Design review of a nanobody against tRNA 5-methylaminomethyl-2-thiouridine synthase

Target sequence, possibly a single domain of the enzyme: MPRYFFHIDNHKPFRDDDGEELPDDNAAWREALRTLRTLESNLDPGQHWRLSVRGPRGPLFDITVDTARLG

Starting nanobody (VHH): QVQLVESGGGLVQPGGSLRLSCAASGFTSSNHAMGWFRQDPGKEREFVAALLWNGVPLAYADSVKGRFTISRDNAKNTLYLQMNNPKPEDTAVYYCARAQYKLSLSDPEDVGYWGQGTQVTVSS

Backbone model:
Amino acid sequence: MPRYFFHIDNHKPFRDDDGEELPDDNAAWREALRTLRTLESNLDPGQHWRLSVRGPRGPLFDITVDTARLG
Amino acid sequence: QVQLVESGGGLVQPGGSLRLSCAASGFTSSNHAMGWFRQDPGKEREFVAALLWNGVPLAYADSVKGRFTISRDNAKNTLYLQMNNPKPEDTAVYYCARAQYKLSLSDPEDVGYWGQGTQVTVSS
């Protein structure tokens, strides 16, 4: 199975050096979305999160969340 | 073998503090989110807090935000929950949890491994 690596960049960079074997790119995307669900429940204005997924051929998915209060 | 062992539960007064510990052993990888859930008898386990394995907090339940702090000691491979200003509604069995997949830990179905639980009772 292909190996995928999940990195988070928010206040302190997190680098997944071990990775996880997943069946395909769609499974890696679903794992990224599950991670986003965990973050979503506690997002406040003024935050920045970046979730990066790397696959066997390098960068695969990128999710960036920026929140702000404008008024 | 794979184990999560909680400790530090007990009786605490409202407005006091208590620190729960979870010793993790037997895992081949340290790259999964870990956290705490809690359960009243006859109810489902509810999310309390989660952090990334590098020690960065990922989320807190609204009901504990600002009062509880999750942390980790990498040298001891131990997860902590610092419970400040506990309230009677915080009375529950607290479970250490490790994510089934790397970073998702918001519902019990996300959990790959549970500890045995430790009772916390906040006097009313």

The site on the target spanned strands, a helical face and nearby loops. The strands supplied hydrophobic side chains, including Phe6, Ile8, Phe14 and Trp49, and the helix presented Glu31, Arg34, Thr35, Thr38 and Leu39. The loops included an acidic stretch from Asp16 to Glu20, as well as Ser41 and Asn42. Residues are numbered sequentially along each chain, with no antibody numbering scheme.

All structures, and all gains or losses in binding, were computed rather than measured. Each variant was made from the current lead and compared with it. The starting nanobody, which served as the first lead, could not be placed reliably on the target.

Tyr101Asn, in CDR3, performed about the same as the starting design in silico and was not kept. Exchanging the aromatic ring for a small amide left the binding mode unresolved, so there were no dependable contacts to compare.

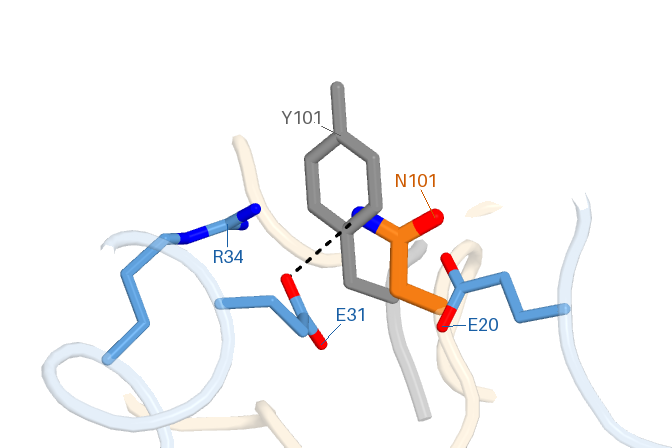
Tyr101Asn near target Glu20, Glu31 and Arg34, with the old side chain in gray, the new one in orange and target residues in blue. The close-ups each come from a single predicted structure, whose polar contacts are dashed; the description keeps to bonds found in a majority of the models.

Tyr101Gly also made no appreciable difference. With the side chain removed altogether, the nanobody still had no well-defined position, and Tyr101 stayed.

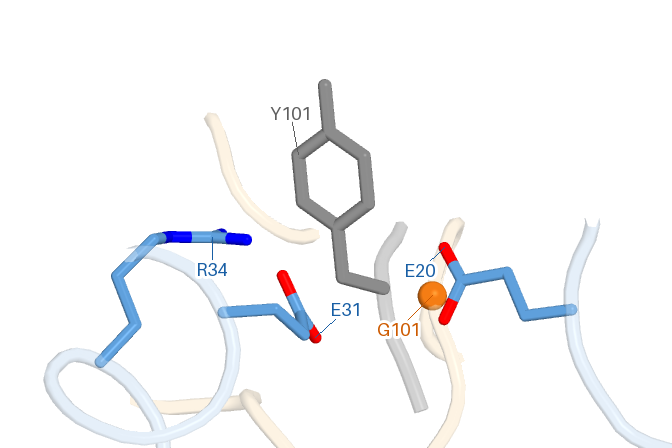
Tyr101Gly with target Glu20, Glu31 and Arg34.

Ser29Gly, in CDR1, came out level with the current lead. The glycine only grazed target Asp18, in the acidic loop, and the mutation was not carried forward.

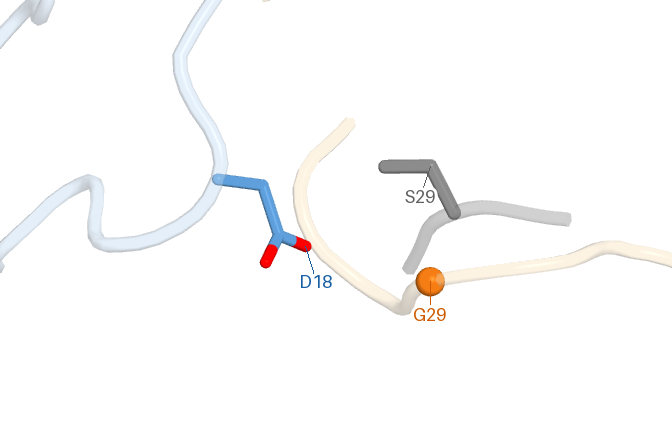
Ser29Gly with target Asp18.

Trp53Ser, in CDR2, outperformed the current lead in silico and replaced it. Where the tryptophan design had no reliable placement, the serine lay in light contact with target Phe14. So marginal a contact suggests that the benefit came from removing a bulky ring, perhaps letting CDR2 approach the target's strands.

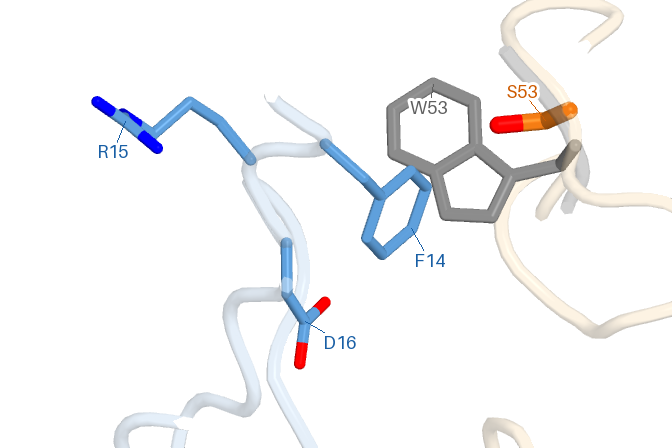
Trp53Ser with target Phe14, Arg15 and Asp16.

His32Tyr/Pro57Ile, spanning CDR1 and CDR2, improved on that design and became the current lead. Position 32 made no persistent target contact with either side chain. Ile57 brushed target Asn42 and Trp49, where the proline had made no lasting contact, and the neighboring nanobody Val56 now rested against Trp49. Releasing the proline's backbone constraint may have let CDR2 settle, but neither mutation was tested alone.

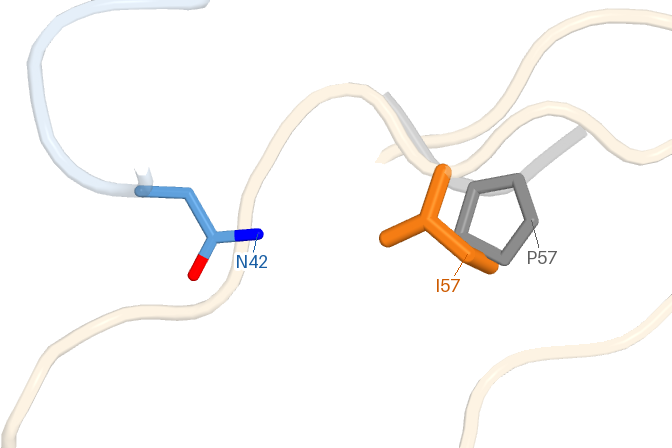
Pro57Ile with target Asn42.

Leu58Ser/Ser104Thr underperformed by a wide margin, and the model no longer placed the nanobody reliably. In the current lead, CDR2 Leu58 lay against target Thr38 and Leu39. CDR3 Ser104 touched target Arg34 and hydrogen bonded to the backbone of Glu31 and to both backbone and side chain of Thr35. Lost hydrophobic contact at 58 or crowding by the added methyl at 104 could each have been responsible.

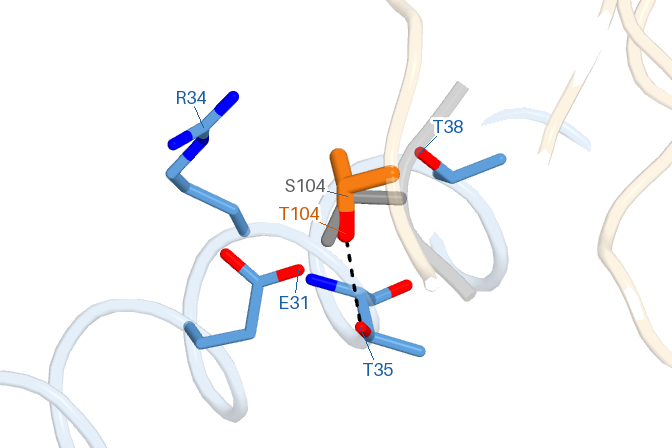
Ser104Thr with target Glu31, Arg34, Thr35 and Thr38.

Ser104Ala outperformed the current lead and was adopted. Alanine kept the contact with target Arg34 but gave up the serine's hydrogen bonds to Glu31 and Thr35. Elsewhere, nanobody Ala59 gained contact with target Asn42, while hydrogen bonds from nanobody Lys65 to the target Ser41 backbone and from the nanobody Lys102 backbone to target Glu31 disappeared. A buried hydroxyl must repay the cost of shedding water, and a small nonpolar group may simply have suited this spot on the helix better.

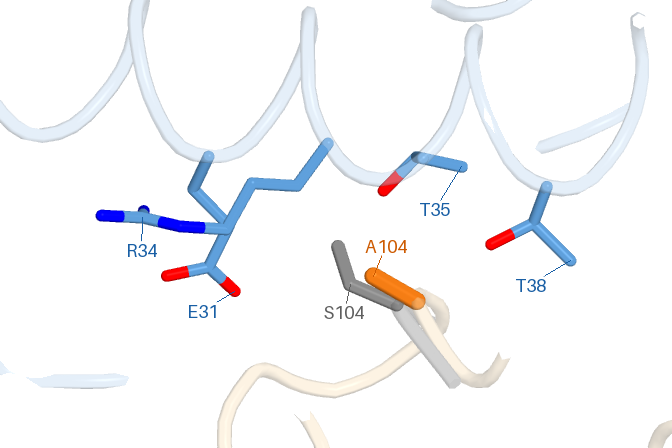
Ser104Ala with target Glu31, Arg34, Thr35 and Thr38.

With Leu58Phe, the design fell far behind the current lead in silico. The leucine's contacts with target Thr38 and Leu39 gave way to an uncertain binding mode. Phenylalanine is also hydrophobic, so its larger, flat ring probably fitted poorly against the helix.

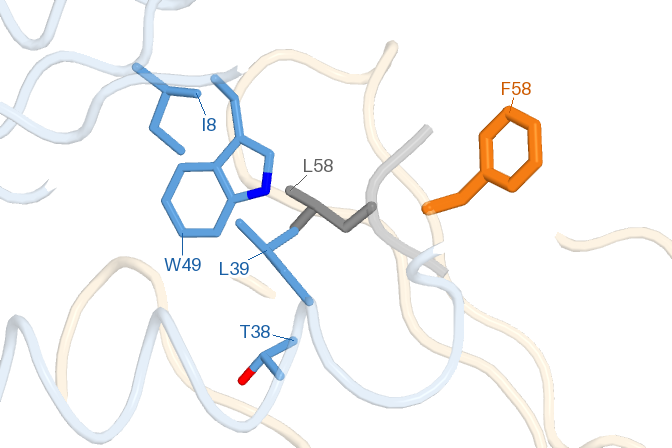
Leu58Phe with target Ile8, Thr38, Leu39 and Trp49.

Leu103Phe/Ala104Ser, in CDR3, underperformed heavily. Phe103 retained the leucine's contacts with target Phe6, Ile8 and Phe14 and also reached Asp16 and Thr35. Ser104 still touched target Arg34 and regained a hydrogen bond to the Thr35 backbone. Nanobody Lys65 switched its hydrogen bond from target Asn42 to the Ser41 backbone, and nanobody Ala59 left Asn42. Since serine at 104 had already trailed alanine, the phenylalanine cannot take all the blame, but its wider reach did not rescue the pair.

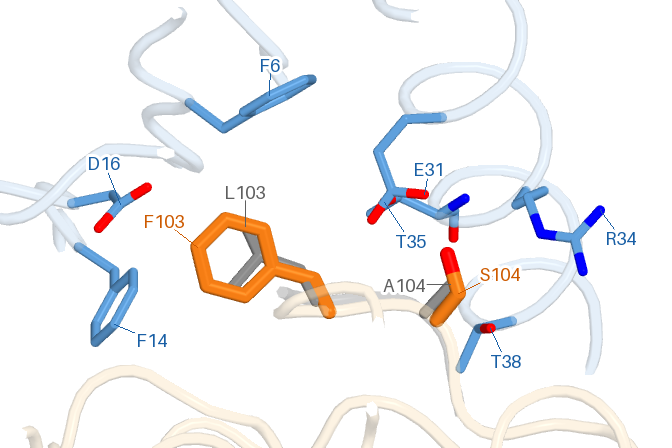
Leu103Phe/Ala104Ser with target Phe6, Phe14, Asp16, Glu31, Arg34, Thr35 and Thr38.

The CDR2 pair Leu52Tyr/Val56Thr fared much worse than the current lead. Leu52 had contacted target Ile8 and Phe14, whereas tyrosine kept only Phe14. Position 56 left target Lys12 and Trp49 for Ile8 and Phe14, with hydrogen bonds to Asn10 and the Lys12 backbone, and nanobody Ile57 gained target Ile8 and Leu39. Meanwhile, nanobody Ser29 and Asn31 lost their hydrogen bonds to target Asp18, and nanobody Asn54 lost its bond to the target Pro13 backbone. The loop appeared to have shifted at the expense of established contacts, though which mutation drove this was unclear.

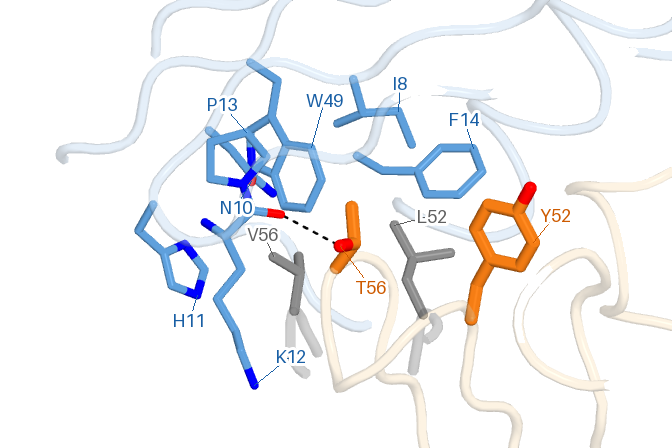
Leu52Tyr/Val56Thr with target Ile8, Asn10, Lys12, Pro13, Phe14 and Trp49.

Leu52Gly also underperformed severely, leaving no dependable model of the complex. Glycine offered nothing to cover target Ile8 and Phe14, and its flexibility may have loosened CDR2 as well.

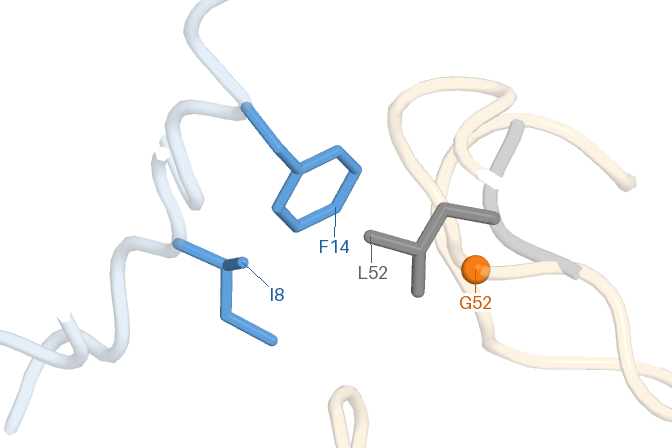
Leu52Gly, laid onto the earlier design's pose, with target Ile8 and Phe14.

Leu52Ser underperformed the current lead, though less sharply. Serine made no sustained target contact in place of the leucine's. Nanobody Val56 picked up target Ile8 and nanobody Ile57 reached target Thr38 and Leu39, but CDR1 lost the Ser29 bond to target Asp18 and the Asn31 contact with target Phe14. The backbone bond from nanobody Asn54 to target Lys12 also went. The neighbors apparently could not replace a leucine on this hydrophobic patch.

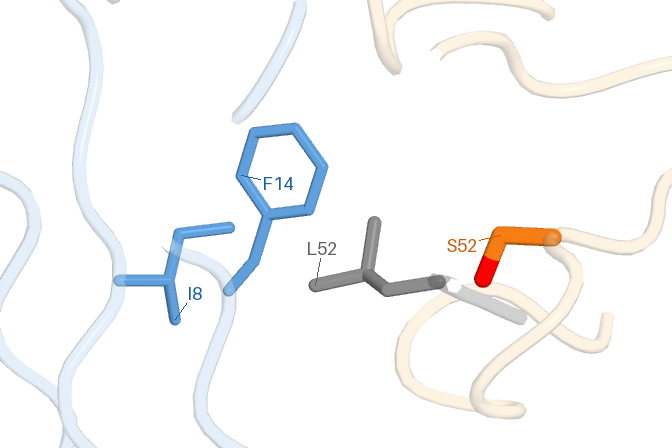
Leu52Ser with target Ile8 and Phe14.

For Leu58Gln/Leu103Ile, the computed result was a large loss, with no reliable placement. Glutamine put a polar amide where leucine had met target Thr38 and Leu39, and isoleucine moved the branch point of the side chain that had covered target Phe6, Ile8 and Phe14. Their separate costs could not be determined.

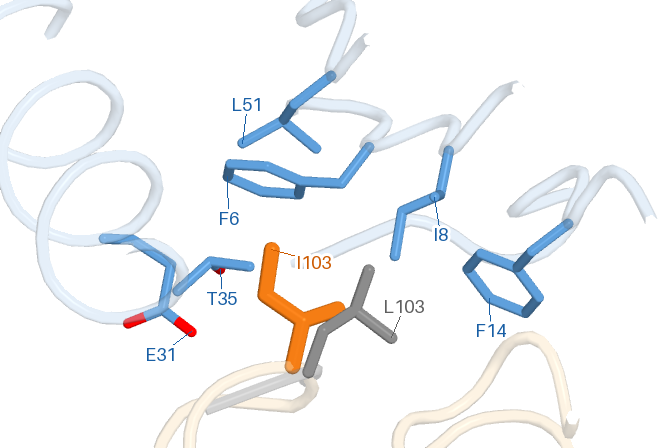
Leu103Ile with target Phe6, Ile8, Phe14, Glu31, Thr35 and Leu51.

Leu58Arg/Tyr101Trp finished far below the current lead and likewise left the binding mode undefined. Arginine introduced a long, charged side chain at the contact with target Thr38 and Leu39. Tryptophan enlarged a ring that by now lay against target Glu31 and Arg34. Given the other results at 58, the arginine might have been enough to cause the loss, so the variant said little about tryptophan.

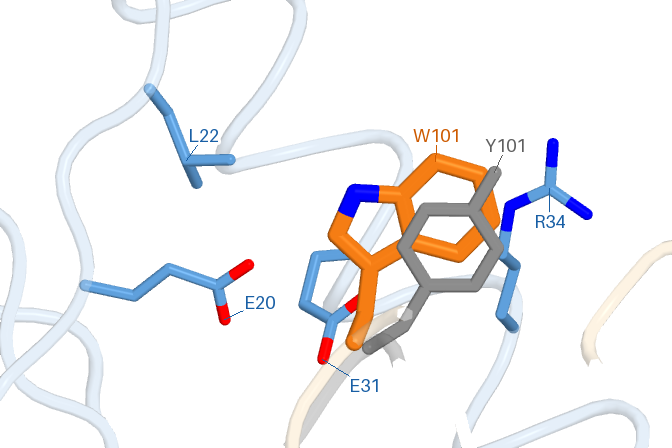
Tyr101Trp with target Glu20, Leu22, Glu31 and Arg34.

Ser30Asn/Ala99Ser, in CDR1 and CDR3, outperformed the current lead by a wide margin and took its place. Neither position held a lasting target contact before or after. However, nanobody Asn31 gained a hydrogen bond to target Asp17 and contact with Asp18, and nanobody Tyr101 gained a hydrogen bond to target Arg34, while Leu58 lost touch with target Leu39. The effect was probably indirect, through the shape of the loops, and could not be credited to either mutation alone.

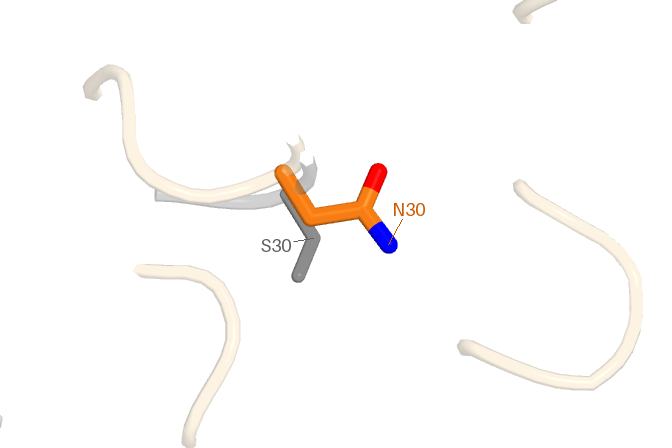
Ser30Asn, with no target residue close enough to be drawn.

Leu105Gln, in CDR3, underperformed the new lead. Both residues made the same backbone hydrogen bond to target Thr38, so the contacts did not explain the drop.

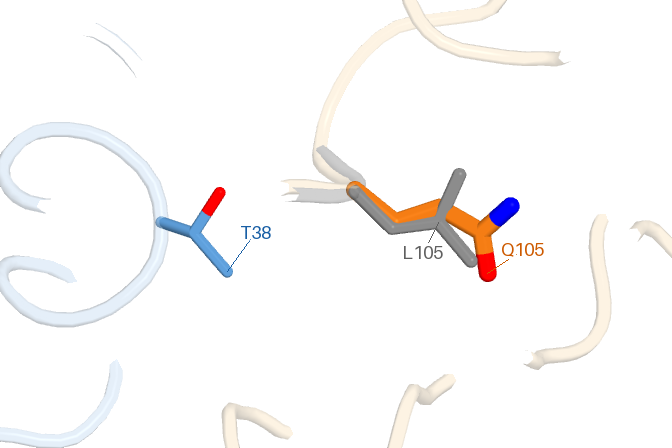
Leu105Gln with target Thr38.

Leu58Ile brought a steep decline in silico. Leucine had sat against target Thr38, whereas isoleucine only skimmed Thr38 and Asn42. Nanobody Tyr32 gained a hydrogen bond to target Glu20, but nanobody Asn31 lost target Phe14, and nanobody Asn54 lost both its contact and its backbone bond with target Lys12. Because the two side chains are isomers, the result pointed to shape as a requirement at 58, beyond hydrophobicity.

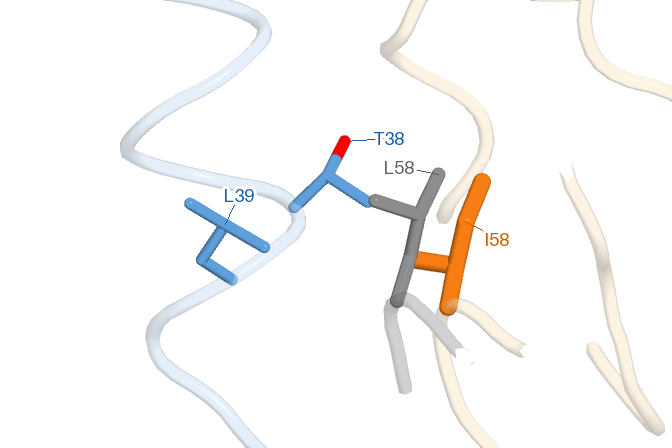
Leu58Ile with target Thr38 and Leu39.

Tyr101Phe roughly matched the current lead, which was retained. The ring still lay against target Glu31 and Arg34, but the hydrogen bond to Arg34 was gone. That bond therefore seemed to add little, as is common for polar contacts that compete with water.

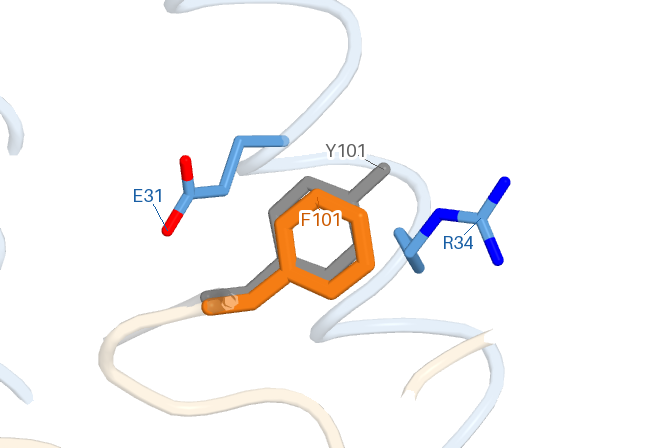
Tyr101Phe with target Glu31 and Arg34.

Tyr32Leu/Lys102Trp strongly underperformed the current lead. Leu32 lost the tyrosine's faint contact with target Gly19 and Glu20. CDR3 Lys102 had lain along target Phe6, Asp16, Gly19 and Glu20, forming salt bridges with Asp16 and Asp18 and a hydrogen bond to the Gly19 backbone. Tryptophan contacted target Tyr4, Phe6, Glu20 and Leu22 and hydrogen bonded to Asp16, but could form no salt bridge. Nanobody Asn31 also lost target Phe14, Asp17 and Asp18, although nanobody Asp107 gained a salt bridge with target Arg37. Removing a positive charge from the acidic loop's reach was a plausible cause, but it was not isolated.

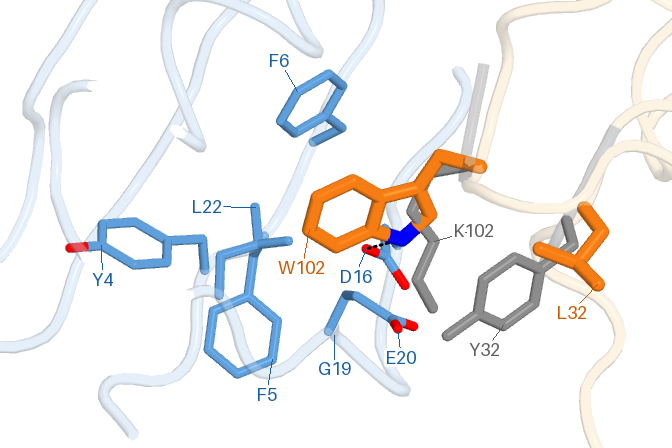
Tyr32Leu/Lys102Trp with target Tyr4, Phe6, Asp16, Gly19, Glu20 and Leu22.

The best design overall carried Ser30Asn/His32Tyr/Trp53Ser/Pro57Ile/Ala99Ser/Ser104Ala. It far outperformed the starting nanobody in silico and had a confidently predicted interface.

Final sequence: QVQLVESGGGLVQPGGSLRLSCAASGFTSNNYAMGWFRQDPGKEREFVAALLSNGVILAYADSVKGRFTISRDNAKNTLYLQMNNPKPEDTAVYYCARSQYKLALSDPEDVGYWGQGTQVTVSS

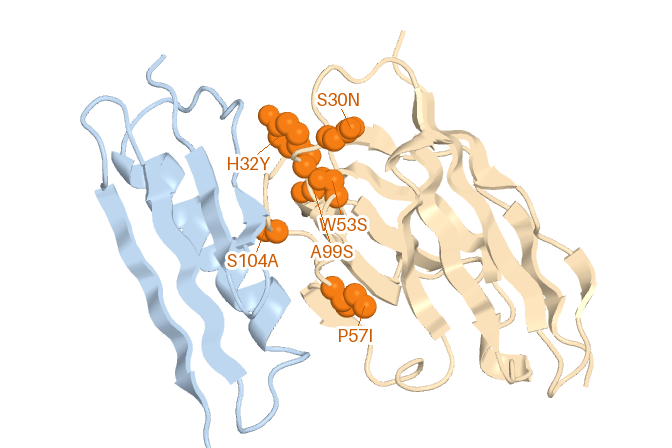
The final complex, with the target in pale blue, the nanobody in pale orange and side chains that differ from the start as orange spheres.

On the target's strands, the predictions favor medium-sized aliphatic side chains: nanobody Leu52 against Phe14, Leu103 across Phe6, Ile8 and Phe14, and Val56 against Lys12 and Trp49. Nanobody Asn54 added backbone-mediated hydrogen bonds with target Lys12 and Pro13. The evidence was firmest at 52, where glycine and serine each underperformed; 56 and 103 were changed only in pairs.

Along the target's helix, they favor leucine specifically at nanobody position 58, against Thr38, and alanine at 104, against Arg34 and Thr35. Tyrosine or phenylalanine served at 101, beside target Glu31 and Arg34, and leucine was preferred to glutamine at 105. Nanobody Asp110 also formed a salt bridge with target Arg34, and framework Lys65 hydrogen bonded to target Ser41 and Asn42, though neither was varied. At the target's acidic loop, the models point to a positive charge and hydrogen bond donors, supplied by nanobody Lys102, Asn31 and Ser29.

The predictions argue for avoiding tryptophan at nanobody position 53, small residues at 52, any of the tested replacements for Leu58, a hydroxyl at 104 and, more tentatively, loss of the charge at 102. Among the retained mutations, only Ala104 was a substantial contact in the final model, so the favored design appears to depend as much on residues that position the loops as on those that touch the target.